Student: The target is a bacterial phosphohistidine phosphatase.

Target sequence: MKTLILVRHAKSSWEKPEMTDFDRPLNERGLRDAPYMAKLLKDKGIFPDLIISSPAIRALTTARIFAKELKYSLRSIRTNEIIYTTGPKEILNMLSQIDDSKNCAMIFGHNPDLTALANYLSDEDVDNLPTAAVLCIDFYNDSWSAISDDTGKIRFYEYPKKYLKKN

Starting binder sequence: MSLADRILKKLFELSKNFKYKIGDPDELAKELLETIEAAKKVVGEPKKAQEILEMAFVVANYSGREELFNAVLEFKKLVM

Backbone model:
Amino acid sequence: MKTLILVRHAKSSWEKPEMTDFDRPLNERGLRDAPYMAKLLKDKGIFPDLIISSPAIRALTTARIFAKELKYSLRSIRTNEIIYTTGPKEILNMLSQIDDSKNCAMIFGHNPDLTALANYLSDEDVDNLPTAAVLCIDFYNDSWSAISDDTGKIRFYEYPKKYLKKN
Amino acid sequence: MSLADRILKKLFELSKNFKYKIGDPDELAKELLETIEAAKKVVGEPKKAQEILEMAFVVANYSGREELFNAVLEFKKLVM
Repeated sequence: MKTLILVRHAKSSWEKPEMTDFDRPLNERGLRDAPYMAKLLKDKGIFPDLIISSPAIRALTTARIFAKELKYSLRSIRTNEIIYTTGPKEILNMLSQIDDSKNCAMIFGHNPDLTALANYLSDEDVDNLPTAAVLCIDFYNDSWSAISDDTGKIRFYEYPKKYLKKN
Repeated sequence: MSLADRILKKLFELSKNFKYKIGDPDELAKELLETIEAAKKVVGEPKKAQEILEMAFVVANYSGREELFNAVLEFKKLVM
């Protein structure tokens, strides 16, 4: 069985004149929500054996906060520019190439690509992944190369608004 | 220029230097840690302290150094 966990980066600050989109940091809400959602995964007994993140600062910061809570080595986090610069088909190809020794992969990325990928892979419709949302999809396959259209079953879907008030 | 504004200016300079690999990374790391220590003096200005914290995370992430990321996490406890 292969498990894929999709995480949309936590809420970010406005782009400032001296910073590019790539550089945008998590804002106060994002810095509250990311550790909360990471703890929720820990309480569910979710421990990834692979973390891949968009290199954009907001996604990588979210990934590092999750990794700290989930006892995953920060140095072991992989970045892949494809998650930031391309679309859901290229992300799917990346997933299909994951070594089959990995059974639980957590991917930190952006909309609309993560929502589109979720709808392609799962047997349920996902309207939207809000910031810091966590979607867990199980595949009853022995290989990442076998993940495809409608082969995944959603185990859970969590997001901060279910638990925390907006600012 | 206030202490908080000088700290923000320094953090922006550090983010560029780490991002573009300008200068000695060990010296840049020391400068970030000193800047975080100075930032403790402005936690009484919540809006400025929050901006400093957000920028400190940018610097720590570009550094790729776990010890700097951990230092920023400790500073976060004073701000949030």

Tutor: Every structure and change in binding here is computed rather than measured.

Student: The first trial is F12Y, in the binder's first helix, where F12 rests against the target's E18. Is that good or bad for binding?

Tutor: Neither, by the prediction. Tyrosine keeps the contact with E18, so its extra hydroxyl seems to add little. The starting design remains our baseline, the best design so far.

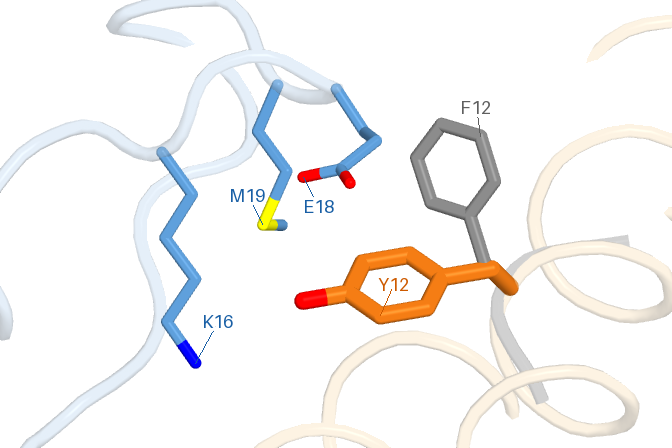
F12Y beside target K16, E18 and M19, with the old side chain in gray, the new one in orange and target residues in blue. Throughout, dashed lines are the polar contacts of just the one model drawn; the discussion ignores those that don't recur across predictions.

Student: K76, in helix 4, lies against target L31. Imagine a binder that differs from the baseline only by K76M. How does its affinity compare?

Tutor: Its predicted affinity is higher, and K76M joins the baseline. Methionine also touches L31, and an uncharged, greasy chain probably suits a leucine neighbour better than one ending in a charge.

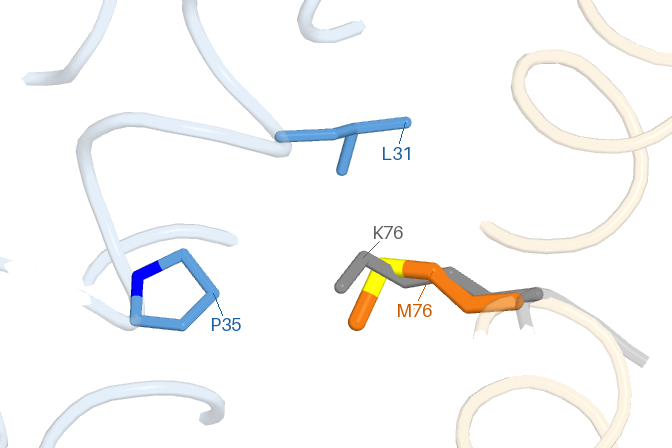
K76M with target L31 and P35.

Student: L53, in helix 3, touches that same target L31. Does L53V leave affinity intact?

Tutor: No, predicted affinity drops sharply, so L53 stays. Valine only grazes L31. It is a carbon shorter and less comfortable in a helix, and either could contribute.

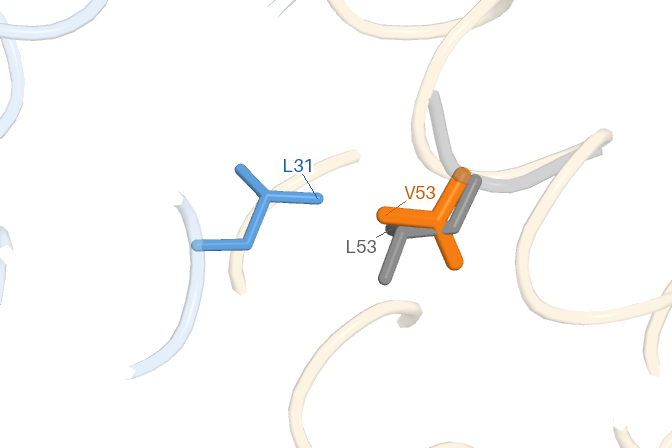
L53V with target L31.

Student: Q50, also in helix 3, sits against target E28. Is binding diminished in the Q50K variant?

Tutor: Yes, modelled binding is diminished, and the substitution is dropped. Lysine keeps the contact and adds a salt bridge to E28, so the contacts don't explain the loss.

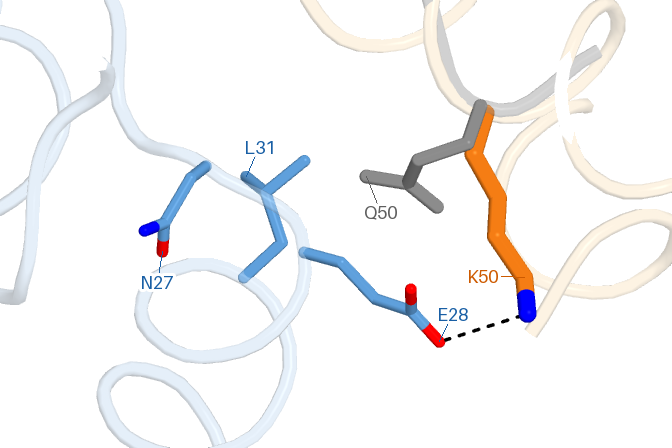
Q50K with target N27, E28 and L31.

Student: Then Q50 is still next to target E28. Is Q50H likely to gain or lose affinity?

Tutor: It is predicted to lose affinity, so we keep Q50. Histidine touches E28 and hydrogen bonds to it, which again leaves the loss unexplained. An added polar bond need not be a net gain, perhaps because both partners give up water to form it.

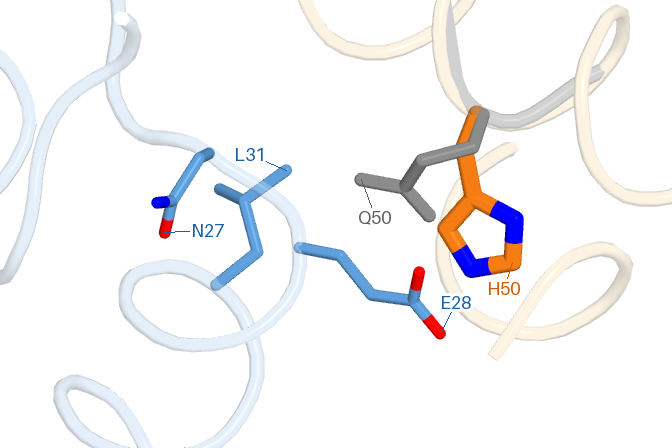
Q50H with target N27, E28 and L31.

Student: The binder's N61, in helix 3, touches and hydrogen bonds to target T61 and R64, and its backbone also bonds to R64. Suppose N61K is introduced. What happens to binding?

Tutor: It is expected to weaken greatly, and the baseline stands. The variant cannot be placed reliably on the target, so its contacts are unknown. A long, positive side chain may fit poorly here, close to the positive R64.

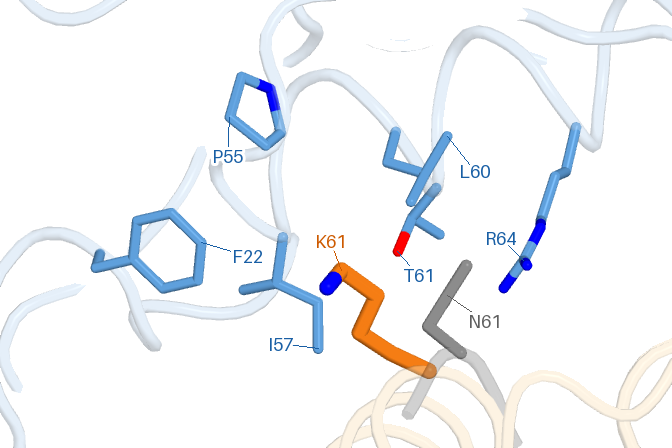
N61K with target residues including I57, L60, T61 and R64.

Student: N70, in helix 4, hydrogen bonds to target K68. Is N70D good or bad for binding?

Tutor: Good, according to the prediction. The hydrogen bond becomes a salt bridge with K68. Aspartate is nearly the same shape as asparagine, so the gain probably comes from adding a complementary charge without disturbing the fit. The baseline now carries K76M and N70D.

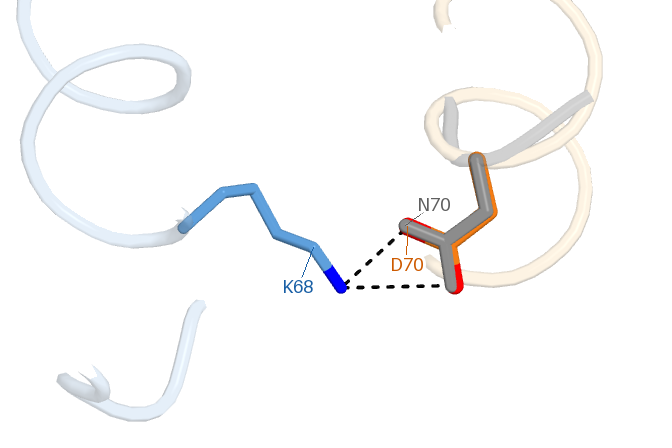
N70D with target K68.

Student: In that baseline, E66 in helix 4 forms a salt bridge with target K68 and leans on target L74. Imagine changing only this residue, with E66G. How does affinity compare?

Tutor: Computed affinity is lower, so E66 stays. Glycine loses the salt bridge and scarcely reaches L74. Those losses probably matter, and glycine's flexibility may also loosen the helix.

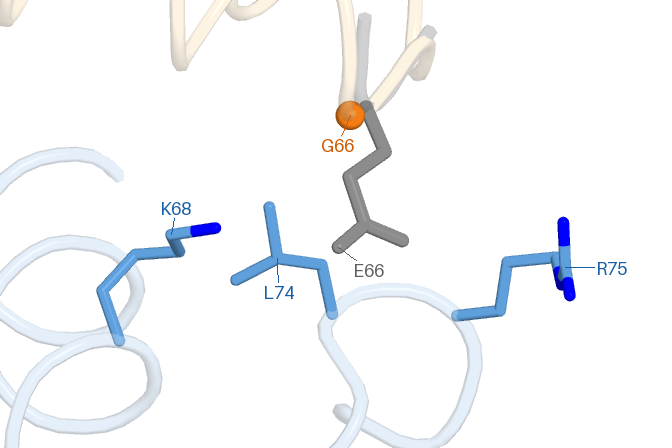
E66G with target K68, L74 and R75.

Student: F69, in helix 4, nestles among target R64, I65, K68 and L74. Does affinity survive F69T intact?

Tutor: No, it falls steeply in the prediction, and F69 is kept. Of those partners, threonine reaches only L74. Elsewhere, binder N61 loses its packing against target T61 and R64 and its backbone bond to R64. New contacts, from binder N61 to target I57 and binder E66 to target R75, apparently don't compensate. The ring seems both to fill this patch and to steady its surroundings.

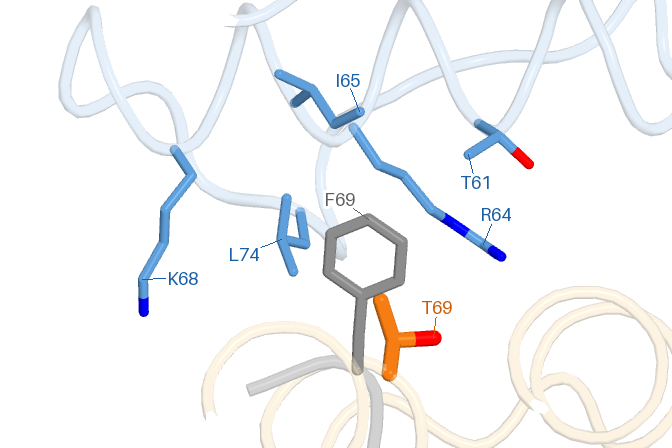
F69T with target T61, R64, I65, K68 and L74.

Student: K19, in helix 1, makes a salt bridge with target D23. Does K19E diminish binding?

Tutor: No, predicted binding is about the same. Glutamate puts a like charge near D23, and binder M55 loses touch with target M19, so the contacts would suggest a penalty. Perhaps water screens the charges here. With no gain, the baseline keeps K19.

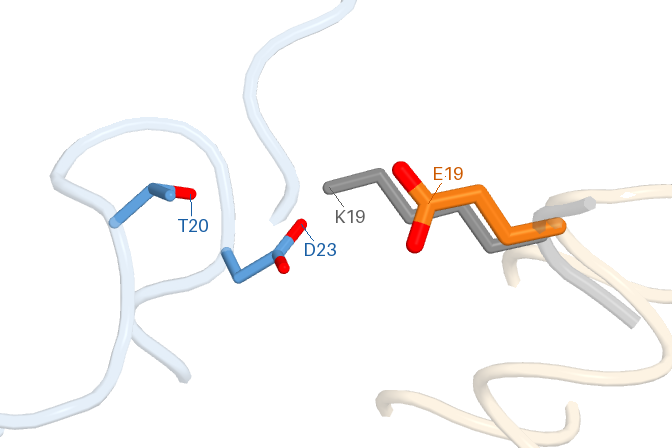
K19E with target T20 and D23.

Student: Binder N61 still has its packing and hydrogen bonds with target T61 and R64. How do you assess N61T: a likely gain or loss of affinity?

Tutor: A predicted gain, and N61T enters the baseline. The new threonine hydrogen bonds to the target's T61 and, in place of R64, touches target I57 and L60. Binder V58 also gains contact with target I57, and binder F69 with target T61. Threonine's methyl group probably suits the hydrophobic neighbours while its hydroxyl preserves a polar bond, all in far less space than lysine needs.

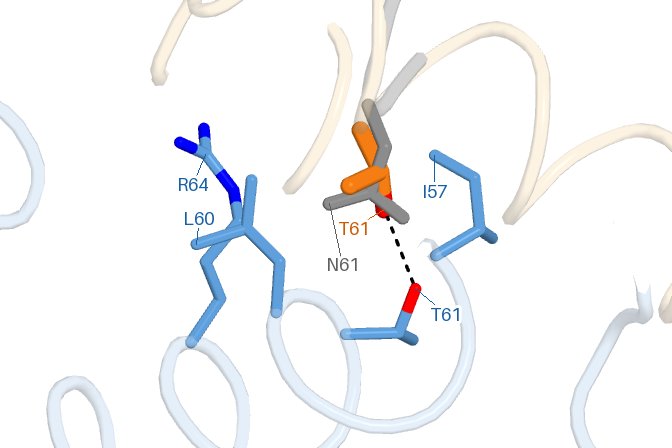
N61T with target I57, L60, T61 and R64.

Student: Binder F69 now touches target T61, R64, I65, K68 and L74. Suppose it takes the substitution F69V. What happens?

Tutor: Binding is predicted to weaken greatly, so F69 stays. Valine contacts only L74, and the salt bridge between binder E66 and target K68 disappears. Together with F69T, this suggests that being hydrophobic is not enough: the position needs the ring's size and reach.

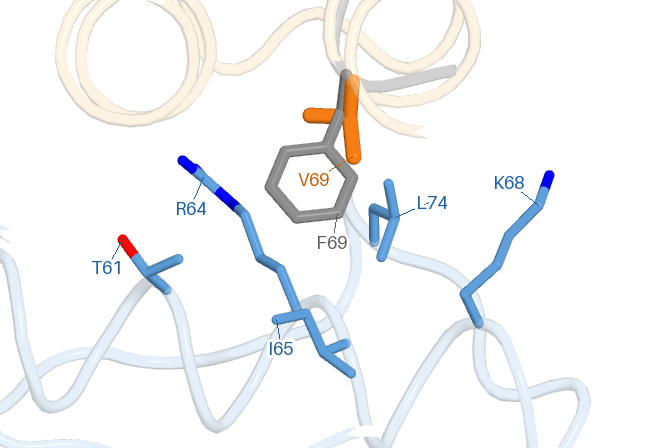
F69V with target T61, R64, I65, K68 and L74.

Student: A60, in helix 3, just brushes target R64. Good or bad for binding: A60S?

Tutor: Neither, as modelled, and A60 is retained. Serine makes similarly slight contact with R64, which may be why its hydroxyl matters little. Binder F12 picks up target K16 while binder F69 loses target T61, with no clear net effect.

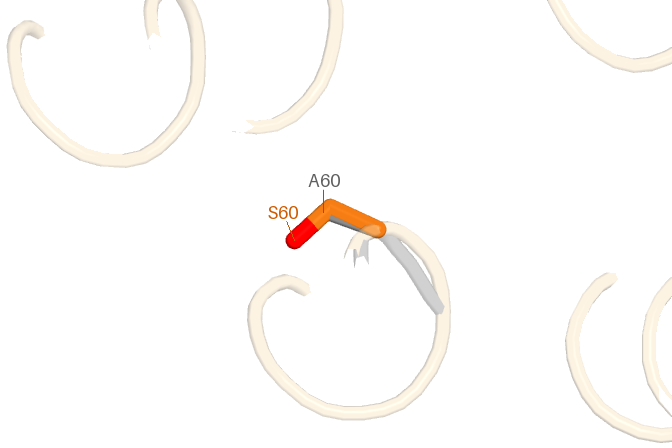
A60S, with no target residue near enough to be drawn.

Student: G64, in the loop between helices 3 and 4, hardly reaches target R64. Imagine the baseline with only G64H added. How does its affinity compare?

Tutor: Predicted affinity is comparable, so the baseline is unchanged. Histidine forms a hydrogen bond to R64, but the cost of replacing a flexible loop glycine may cancel any benefit.

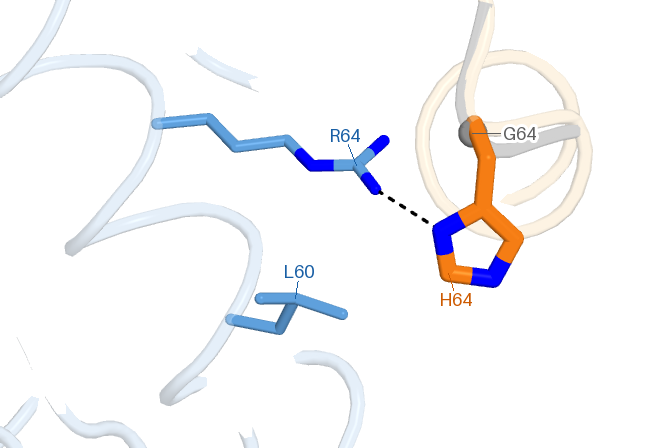
G64H with target L60 and R64.

Student: Binder E66 still pairs with target K68 and rests on target L74. Does E66W leave affinity intact?

Tutor: No, computed affinity drops a long way, and E66 stays. Tryptophan touches L74 but cannot form the salt bridge, and binder F69 loses contact with target T61 and K68. Glycine also removes the charge, so the larger loss here may reflect a bulky ring disturbing F69.

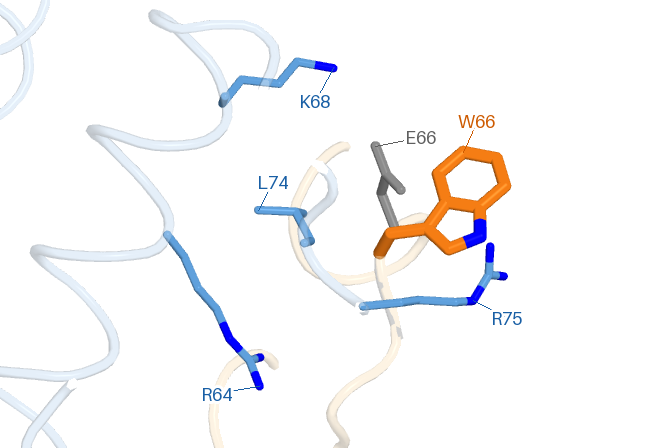
E66W with target R64, K68, L74 and R75.

Student: Which design is best overall?

Tutor: The one carrying N61T, N70D and K76M. It is predicted to bind far better than the starting design, and its interface is modelled with confidence.

Final binder sequence: MSLADRILKKLFELSKNFKYKIGDPDELAKELLETIEAAKKVVGEPKKAQEILEMAFVVATYSGREELFDAVLEFMKLVM

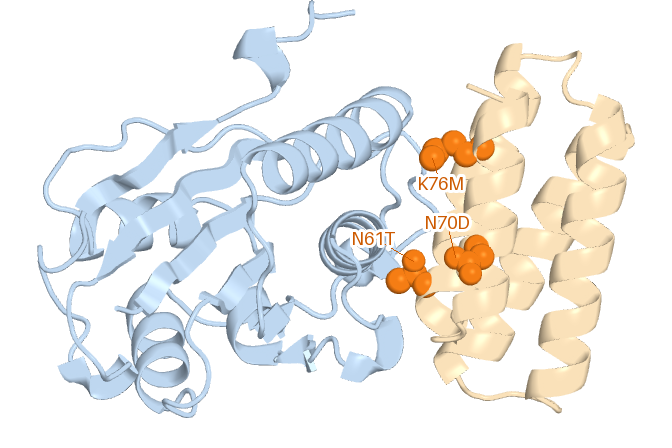
The whole final complex, with the target in pale blue, the binder in pale orange and side chains that differ from the start as orange spheres.

Student: So what does this target want from a binder?

Tutor: The predictions favor an interface carried by helices 3 and 4. Around target L31, they favor hydrophobic side chains with enough reach: leucine at binder position 53 and methionine at 76. At binder position 61 they favor compact threonine, which meets target I57 and L60 while keeping a hydrogen bond. At 69 they favor a large aromatic ring, flanked by acidic residues at 66 and 70 that pair with target K68.

Binder E54, F57, V58, Y62 and M80 also line the modelled interface, though no trial tests them. The substitutions tried at 12, 19, 60 and 64 make little difference.

The predictions argue against shrinking L53 or F69, putting lysine at 61, replacing E66 with glycine or tryptophan, and trading Q50 for lysine or histidine, even though each of those two adds a polar bond.